Engineer: A phenylalanine on one of the target's strands lies against both CDR1 and CDR2 of our nanobody. The target is the UPF0102 protein SAMN02910406_01654 from Oscillospiraceae.

Target sequence: MQKKQNSRDIGEDYVCGYLRENGYEILERNFTVRGGEIDIIASQGNKIAFVEVKTRKVGALTTGESAITYTKKQRLIKTARVYLSKKNIKAFCRFDVAVVHHDGGKVVFFKYYRSAFDASSK

Starting nanobody: EVQLVESGGGLVQAGGSLRLSCAASGFTDNNYLMTWYRQAPGKEREWVAAISPDGYAVYADSVKGRFTISRDNSKNTVYLQMNSLKPEDTAVYYCNVDVVLPDGSIKNYWGQGTQVTVSS

Here is the predicted structure of the unmutated complex.
């Protein structure tokens, strides 16, 4: 049975390529703990970026808009702290957001926001 | 503030052509995906075509080969050239932009629409 590539894989693969092109090393993908998941964890020098990837298929309507909720931000922060503790890492950390739109597996729009929020954000 | 204004709609006979424009203002750059949707009476709004900042165009199957989307970034304007029009193309045509805000949220902007009516 041949697995088809889903929207999440398309977006994450593209973002990993972007990060590598910009000098980042990919440390982990889909790091999961009870209560949270981080899509991509990457490093450059003494910095760690925890990246949320938002992937959309072209033509999908969004009824209304939503920010990353306070609850979601807290889950991401907690998950990031678990990762850092587990790896015994002391580094400057930031939370980034990447937006990917695709059509049939081809990425047609991409935007990357560095430091979209930090651990003190509401 | 972001505004989208559609123009170019009208009444045309089947087989004819129209060119729609969507003028965008209030953006600080042209780095956004522009999308055309349409809505016929009694139907849900449906996707028609989209164009990336660098000009890569994508079409719904129902319009491939008949419609061409293009953009002029110097004017912040997107065009929809509609050829070989059919009565089923009758709809209000809307342009749409998704702007990704720094907090990761998506702000969706719609124009007020332009009517296209195709008579047989």
């Amino acid at each position: 049975m041949q697995k088809k590539q889903n929207s999440r894989d398309i977006g994450e693969d593209y973002v990993c390529g972007y990060l590598r092109e910009n000098g980042y090393e990919i440390l982990e993908r889909n790091f999961t703990v009870r209560g949270g998941e981080i899509d991509i964890i990457a490093s450059q020098g003494n910095k760690i970026a925890f990246v949320e990837v938002k992937t959309r298929k072209v033509g999908a309507l969004t009824t209304g808009e939503s920010a990353i909720t306070y609850t979601k931000k807290q889950r991401l922060i907690k998950t990031a702290r678990v990762y850092l503790s587990k790896k015994n890492i002391k580094a400057f950390c930031r939370f980034d957001v990447a937006v990917v739109h695709h059509d049939g597996g081809k990425v047609v729009f991409f935007k990357y926001y560095r430091s979209a929020f930090d651990a003190s954000s509401k | 503030e972001v505004q989208l204004v559609e123009s170019g709609g009208g009444l045309v006979q089947a087989g004819g052509s129209l060119r729609l424009s969507c003028a965008a203002s209030g953006f600080t750059d042209n780095n956004y995906l522009m999308t055309w949707y349409r809505q016929a009476p009694g139907k849900e709004r449906e996707w028609v075509a989209a164009i990336s900042p660098d000009g890569y165009a994508v079409y719904a199957d129902s319009v491939k080969g008949r419609f061409t989307i293009s953009r002029d970034n110097s004017k912040n304007t997107v065009y929809l050239q509609m050829n070989s029009l059919k009565p089923e193309d009758t709809a209000v045509y809307y342009c749409n932009v998704d702007v990704v805000l720094p907090d990761g949220s998506i702000k969706n902007y719609w124009g007020q629409g332009t009517q296209v009516t195709v008579s047989s």

Analyst: That is the target's Phe109, numbering each chain sequentially rather than by an antibody scheme. Every structure and outcome here is computed, and none is measured. Substitutions are always in the binder, and each variant is compared with the running best.

Engineer: Take serine in place of Leu33, isoleucine in place of Leu101 and glycine in place of Pro102. Leu33 rests against target His101 and Phe109, Leu101 has no regular partner, and Pro102 grazes target Ala116.

Analyst: The modelled interface deteriorates sharply, with no reliable placement of the binder. Serine may be too small and polar to cover those two rings, though either CDR3 substitution could contribute.

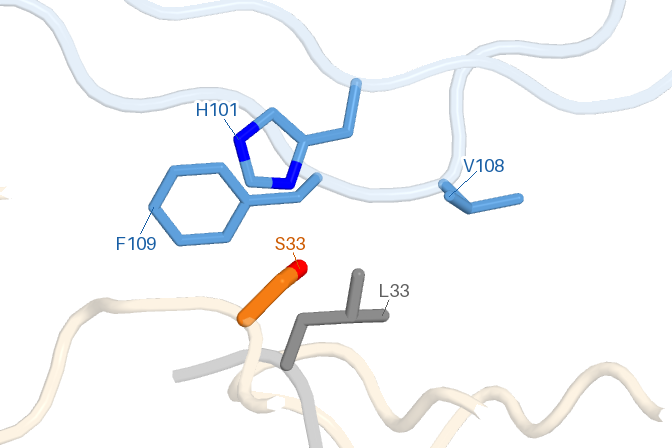
Serine in place of Leu33 near target His101, Val108 and Phe109, with the old side chain gray, the new one orange and target residues blue. Here and below, any dashes link polar atoms that lie close in one sampled model; the text follows the consensus of the predictions, so the two can differ.

Engineer: What about phenylalanine in place of Tyr32 and glutamate in place of Pro53? Tyr32 brushes target Phe109, and Pro53 lies against it.

Analyst: That scores below the running best, and the pose is uncertain. A charge probably suits an aromatic face less than proline's nonpolar ring does, but the two effects can't be separated.

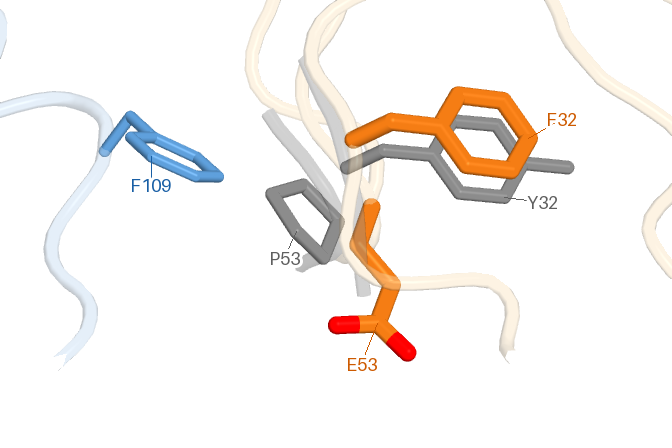
Phenylalanine in place of Tyr32 and glutamate in place of Pro53, beside target Phe109.

Engineer: And asparagine in place of Ser52, which just reaches target Val108?

Analyst: It is predicted to boost binding and is carried forward. Asn52 hydrogen-bonds to the backbone of target Val108, so the longer side chain seems to span a gap that serine cannot.

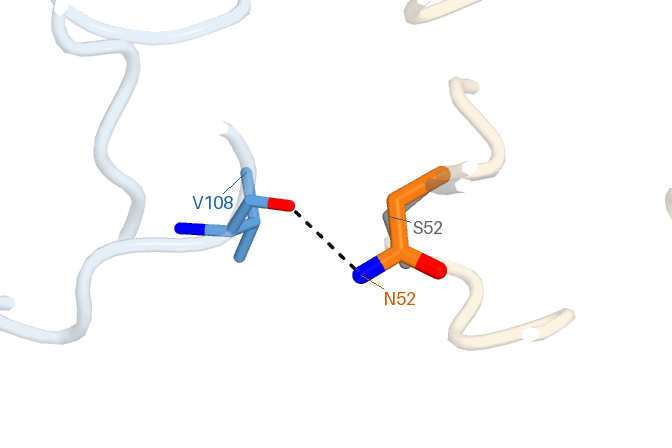
Asparagine in place of Ser52, beside target Val108.

Engineer: Now threonine in place of Tyr56, with alanine in place of Pro102. Tyr56 covers target Lys106 and Val108, while Pro102 skims target Ala116.

Analyst: The pair is predicted to be strongly deleterious, leaving no dependable pose. Threonine lacks the ring's broad surface and alanine may loosen CDR3; either could be responsible.

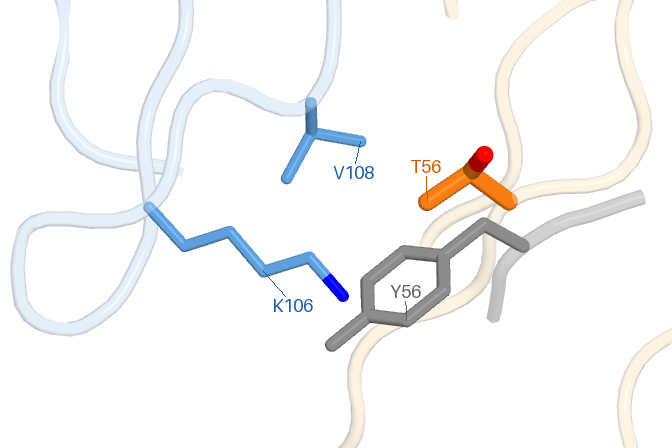
Threonine in place of Tyr56, near target Lys106 and Val108.

Engineer: Suppose glutamate goes in place of that same Tyr56, and arginine in place of Gly104, which lightly touches target Lys54, Ile68, Val97 and Ala116.

Analyst: The modelled interface deteriorates. Glu56 finds no lasting partner despite the nearby lysine, and Arg104 only brushes target Ser115 and Ala116. Charge seems a poor replacement for the ring's packing, though arginine may share the blame.

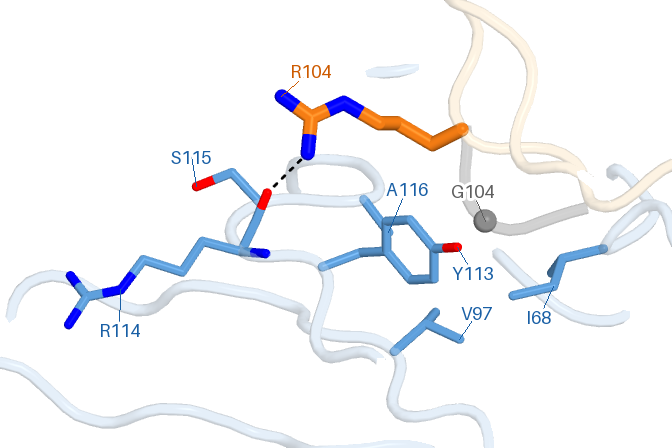
Arginine in place of Gly104, with target Ile68, Val97, Ser115 and Ala116 among the residues drawn.

Engineer: How about glutamate in place of Asp98 and serine in place of Asn108? Asp98 forms a salt bridge with target Arg56, and Asn108 leans on target Thr62.

Analyst: This scores above the running best, and both are kept. Glu98 retains the bridge, Ser108 lets go of the target, and binder Asn52 settles against target Val108, while binder Tyr37 loses a hydrogen bond to target Ala60. Glutamate's extra reach may ease the fit, but the contacts don't single out a cause.

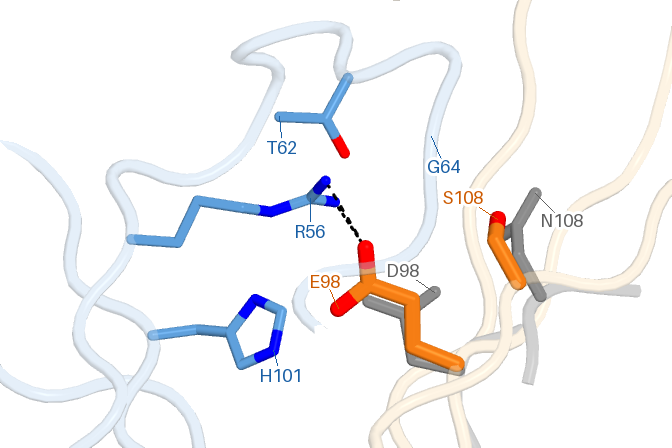
Glutamate in place of Asp98 and serine in place of Asn108, near target Arg56, Thr62 and His101.

Engineer: Next, aspartate in place of Asn31 and leucine in place of Val99. Asn31 lies against target Lys111 and hydrogen-bonds to it through its own backbone; Val99 has no consistent contact.

Analyst: The variant is predicted to be neutral, so the running best stands. Asp31 gains a salt bridge to that lysine but drops the backbone bond, perhaps an even trade. Leu99 stays unengaged.

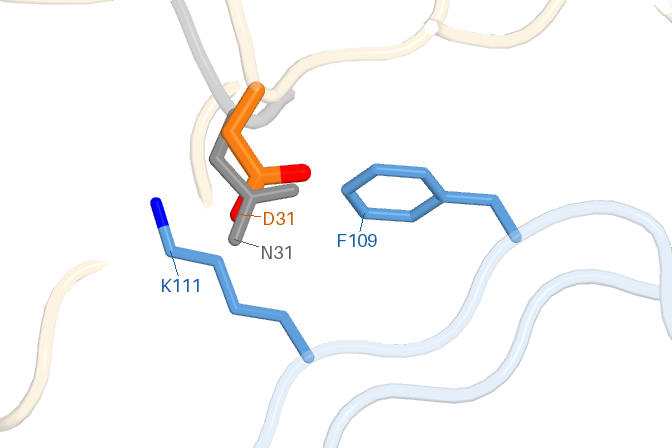
Aspartate in place of Asn31, near target Phe109 and Lys111.

Engineer: What does proline in place of Leu33 do alone, at the contact with target His101 and Phe109?

Analyst: It is predicted to diminish binding greatly, and no convincing pose emerges. This isolates position 33: proline has less reach than leucine and no backbone NH, so it may spoil both the packing and the local fold.

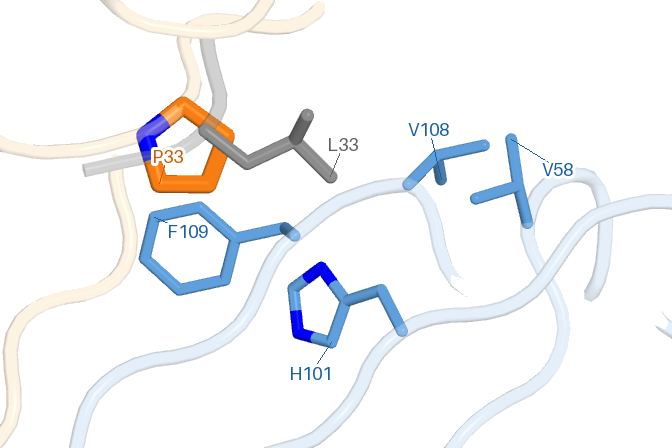
Proline in place of Leu33, near target Val58, His101, Val108 and Phe109.

Engineer: Consider glycine in place of Asn52 and serine in place of Glu98. Asn52 rests on target Val108 and bonds to its backbone, and Glu98 pairs with target Arg56.

Analyst: That scores far below the running best. Both new residues only graze those partners, and binder Asn31 loses its hold on target Lys111. Removing two polar anchors without replacement is the likely cost.

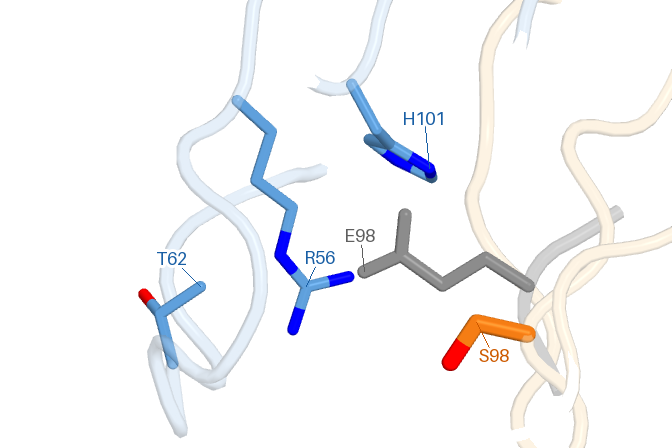
Serine in place of Glu98, near target Arg56, Thr62 and His101.

Engineer: Then leucine in place of Tyr32, asparagine in place of Tyr56 and valine in place of Pro102? Tyr56 covers target Lys106 and Val108; the other two skim target Phe109 and Ala116, respectively.

Analyst: The modelled interface deteriorates badly. Leu32 and Val102 remain marginal, while Asn56 loses both partners. The missing ring is a plausible cause again, though never tested alone.

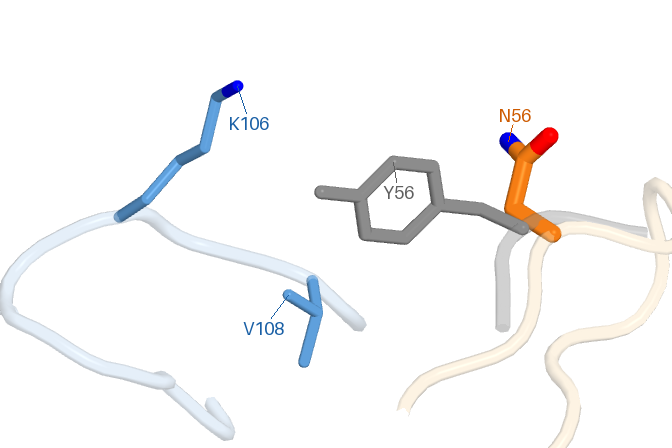
Asparagine in place of Tyr56, near target Lys106 and Val108.

Engineer: Try phenylalanine in place of Tyr32, glutamine in place of Leu33 and serine in place of Asp103. The first two adjoin target Phe109, Leu33 also meets target His101, and Asp103 holds target Lys73 by packing, a salt bridge and a backbone hydrogen bond.

Analyst: The set is predicted to be severely deleterious, and the binder can't be placed with confidence. Putting an amide on a nonpolar contact and removing a charge pair could each hurt.

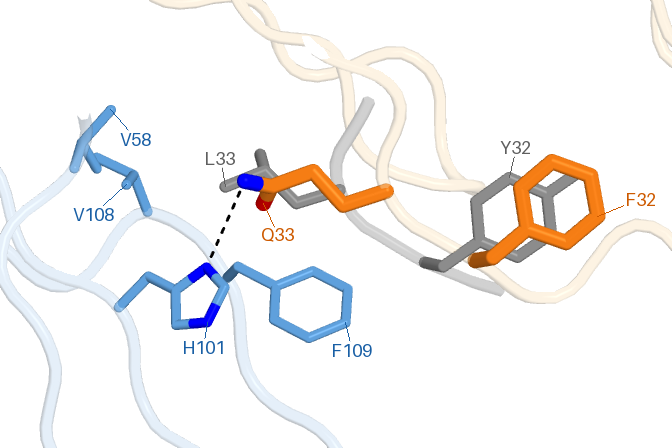
Glutamine in place of Leu33 and phenylalanine in place of Tyr32, near target His101, Val108 and Phe109.

Engineer: What of valine in place of Leu33, between target His101 and Phe109, with asparagine in place of Ser105, which sits against target Ala67?

Analyst: It scores well below the running best. Asn105 keeps its contact and adds a hydrogen bond to the backbone of target Ile68, but Val33 reaches only target Phe109. Being nonpolar seems insufficient there without leucine's length.

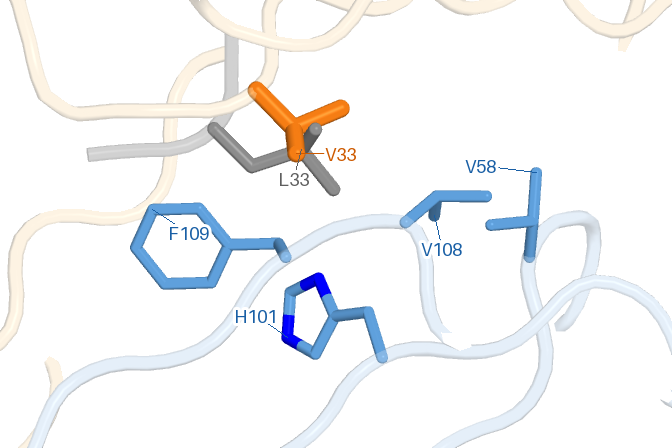
Valine in place of Leu33, near target Val58, His101, Val108 and Phe109.

Engineer: Return to glycine in place of Asn52 and serine in place of Glu98, the partners of target Val108 and Arg56, adding asparagine in place of the unengaged Ser108.

Analyst: This is predicted to diminish binding. The hydrogen bond and salt bridge vanish again, which probably explains it, and Asn108 finds nothing to compensate.

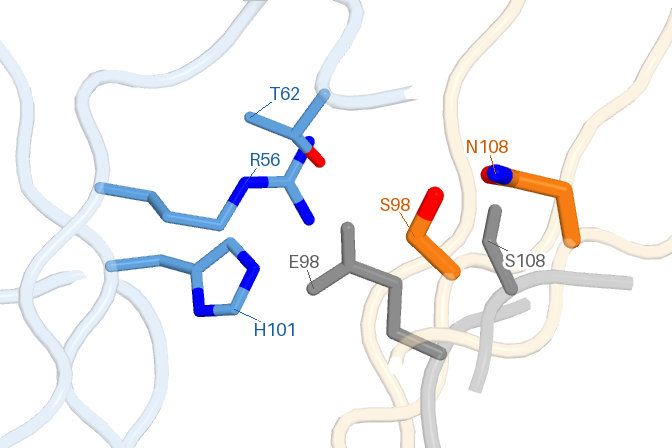
Serine in place of Glu98 and asparagine in place of Ser108, near target Arg56, Thr62 and His101.

Engineer: Now proline in place of Glu98, leucine in place of Val99 and leucine in place of Ile106. Glu98 bridges to target Arg56, Val99 has no regular partner, and Ile106 contacts target Lys54 and Ser66.

Analyst: The modelled interface improves, and all three are carried forward. Pro98 meets target His101, while Leu106 lies along target Arg56 and Glu65, pairing backbones with the latter. Leu99 is still unengaged, but binder Pro102 now reaches target Tyr113. The salt bridge thus appears dispensable when CDR3 gains other contacts, although no single substitution can take the credit.

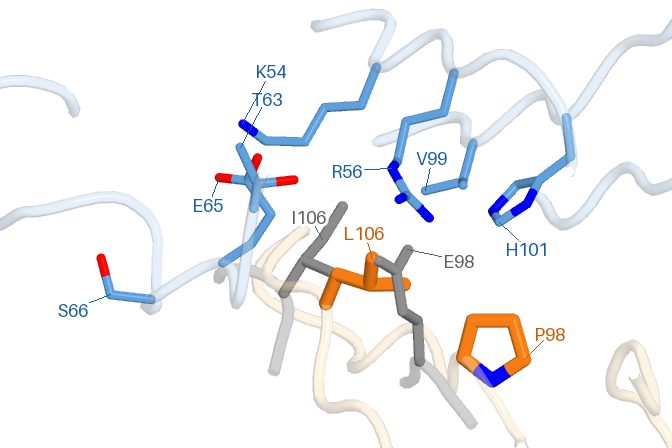
Leucine in place of Ile106 and proline in place of Glu98, near target Lys54, Arg56, Glu65 and His101.

Engineer: And histidine in place of Asn31, now only brushing target Phe109 and Lys111, with alanine in place of Pro98, which touches target His101?

Analyst: A large loss of binding is predicted. His31 engages both neighbours and bonds to the backbone of target Phe110, but Ala98 loses its contact and packing on target Val108 and Ala67 thins. Proline's ring and rigidity may matter, or histidine may displace the binder.

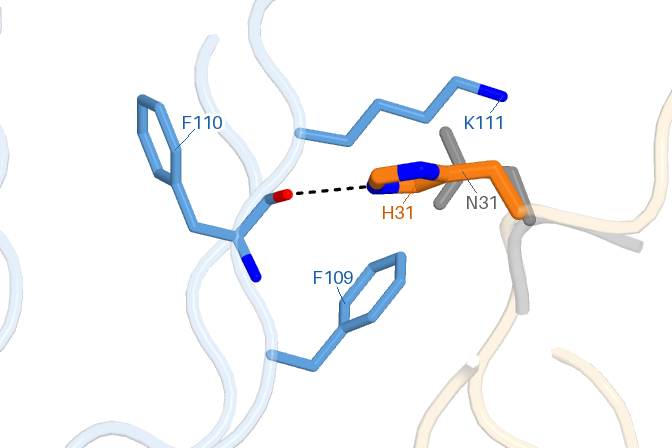
Histidine in place of Asn31, near target Phe109, Phe110 and Lys111.

Engineer: Take proline in place of Leu33, isoleucine in place of Pro102 and isoleucine in place of Leu106. Their target partners are, in order, His101 and Phe109, Tyr113, and Arg56 and Glu65.

Analyst: That scores far below the running best, without a trustworthy pose. Pro33 is damaging alone, so we learn little about the isoleucines.

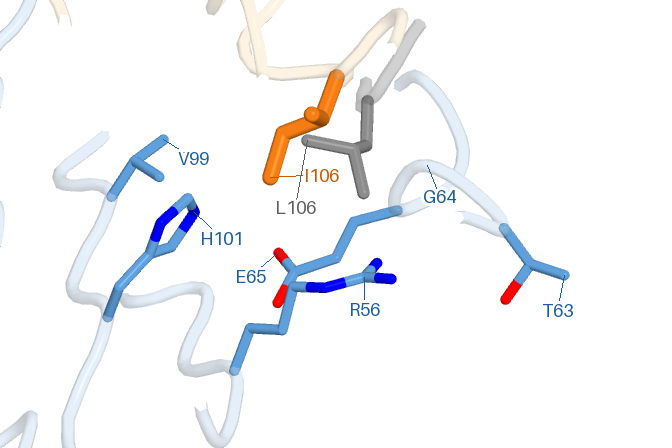
Isoleucine in place of Leu106, near target Arg56, Glu65, Val99 and His101.

Engineer: What about arginine in place of Pro102 and glutamate in place of Asp103? Pro102 lies on target Tyr113; Asp103 now touches target Ala67 and pairs backbones with target Ile68.

Analyst: The pair is predicted to be beneficial and becomes the running best. Arg102 has no stable partner and Glu103 merely grazes target Lys73, so their own contacts don't explain it. The pose shifts: binder Asp29 bridges to target Lys111, Asn52 reaches target Phe109 and Leu99 meets target Arg56, while binder Val100 loses contacts. The benefit may come from this reseating.

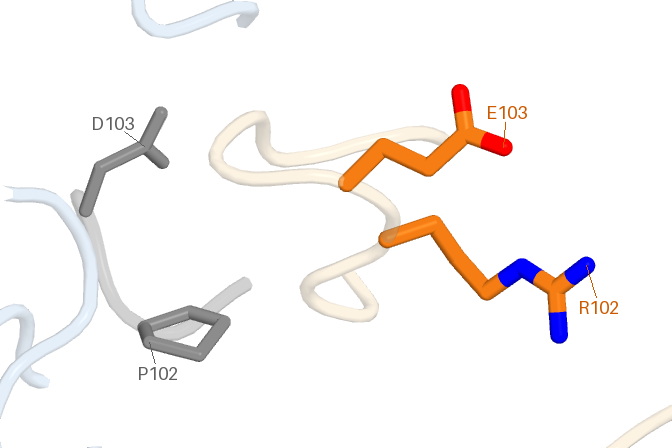
Glutamate in place of Asp103 and arginine in place of Pro102, with the old binder laid onto the new pose and no target residue close enough to draw.

Engineer: And lysine in place of Ala50, which skims target Val58, with asparagine in place of Lys107, currently without a partner?

Analyst: The modelled interface deteriorates markedly, and the pose becomes unreliable. A long, charged side chain may not fit beside that valine, though Asn107's share is unknown.

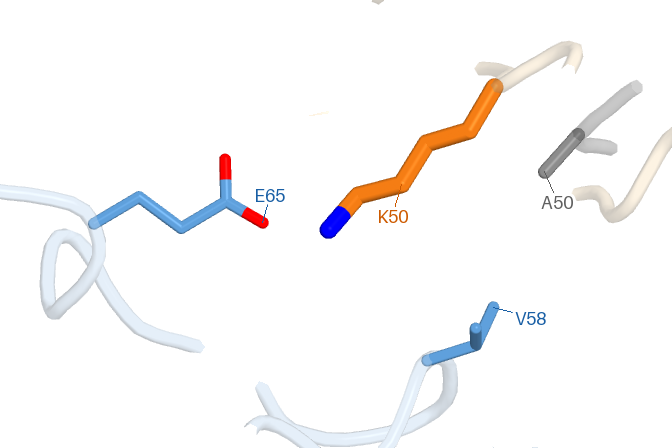
Lysine in place of Ala50, near target Val58 and Glu65.

Engineer: Which design comes out best overall?

Analyst: The one carrying Asn52, Pro98, Leu99, Arg102, Glu103, Leu106 and Ser108. It scores far above the start, with a confidently predicted interface.

Final sequence: EVQLVESGGGLVQAGGSLRLSCAASGFTDNNYLMTWYRQAPGKEREWVAAINPDGYAVYADSVKGRFTISRDNSKNTVYLQMNSLKPEDTAVYYCNVPLVLREGSLKSYWGQGTQVTVSS

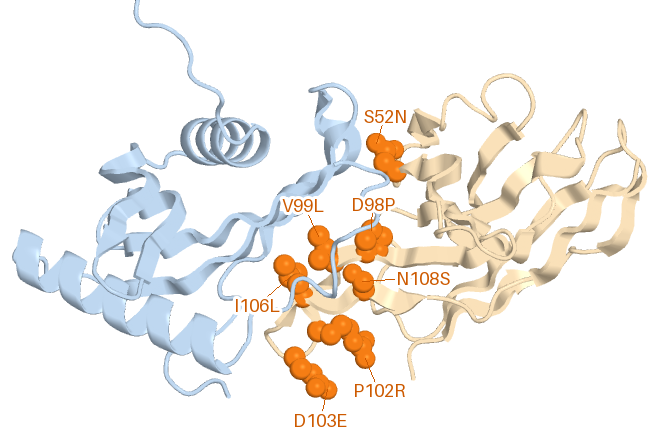
The whole final complex, with the target pale blue, the binder pale orange and side chains that differ from the start as orange spheres.

Engineer: So what does this target want from a binder?

Analyst: The predictions favor nonpolar cover across its strands: binder Leu33 on target His101 and Phe109, Pro53 on target Phe109, and Tyr56's ring over target Lys106 and Val108. Binder Asn52, the only gain isolated by a single substitution, supplies an amide for the backbone of target Val108, and binder Asp29 offers a negative charge to target Lys111.

In CDR3 they favor Pro98 against target His101 and leucines at 99, 101 and 106, which together cover target Lys54, Arg56, Ile68, Val97, Val99 and Tyr113. They disfavor shorter or polar residues at 33, losing the ring at 56, small residues at 52 and 98, and charges at 50 or 53, though most of that evidence comes from combined substitutions. An added hydrogen bond or salt bridge is not predicted to help reliably when other contacts give way.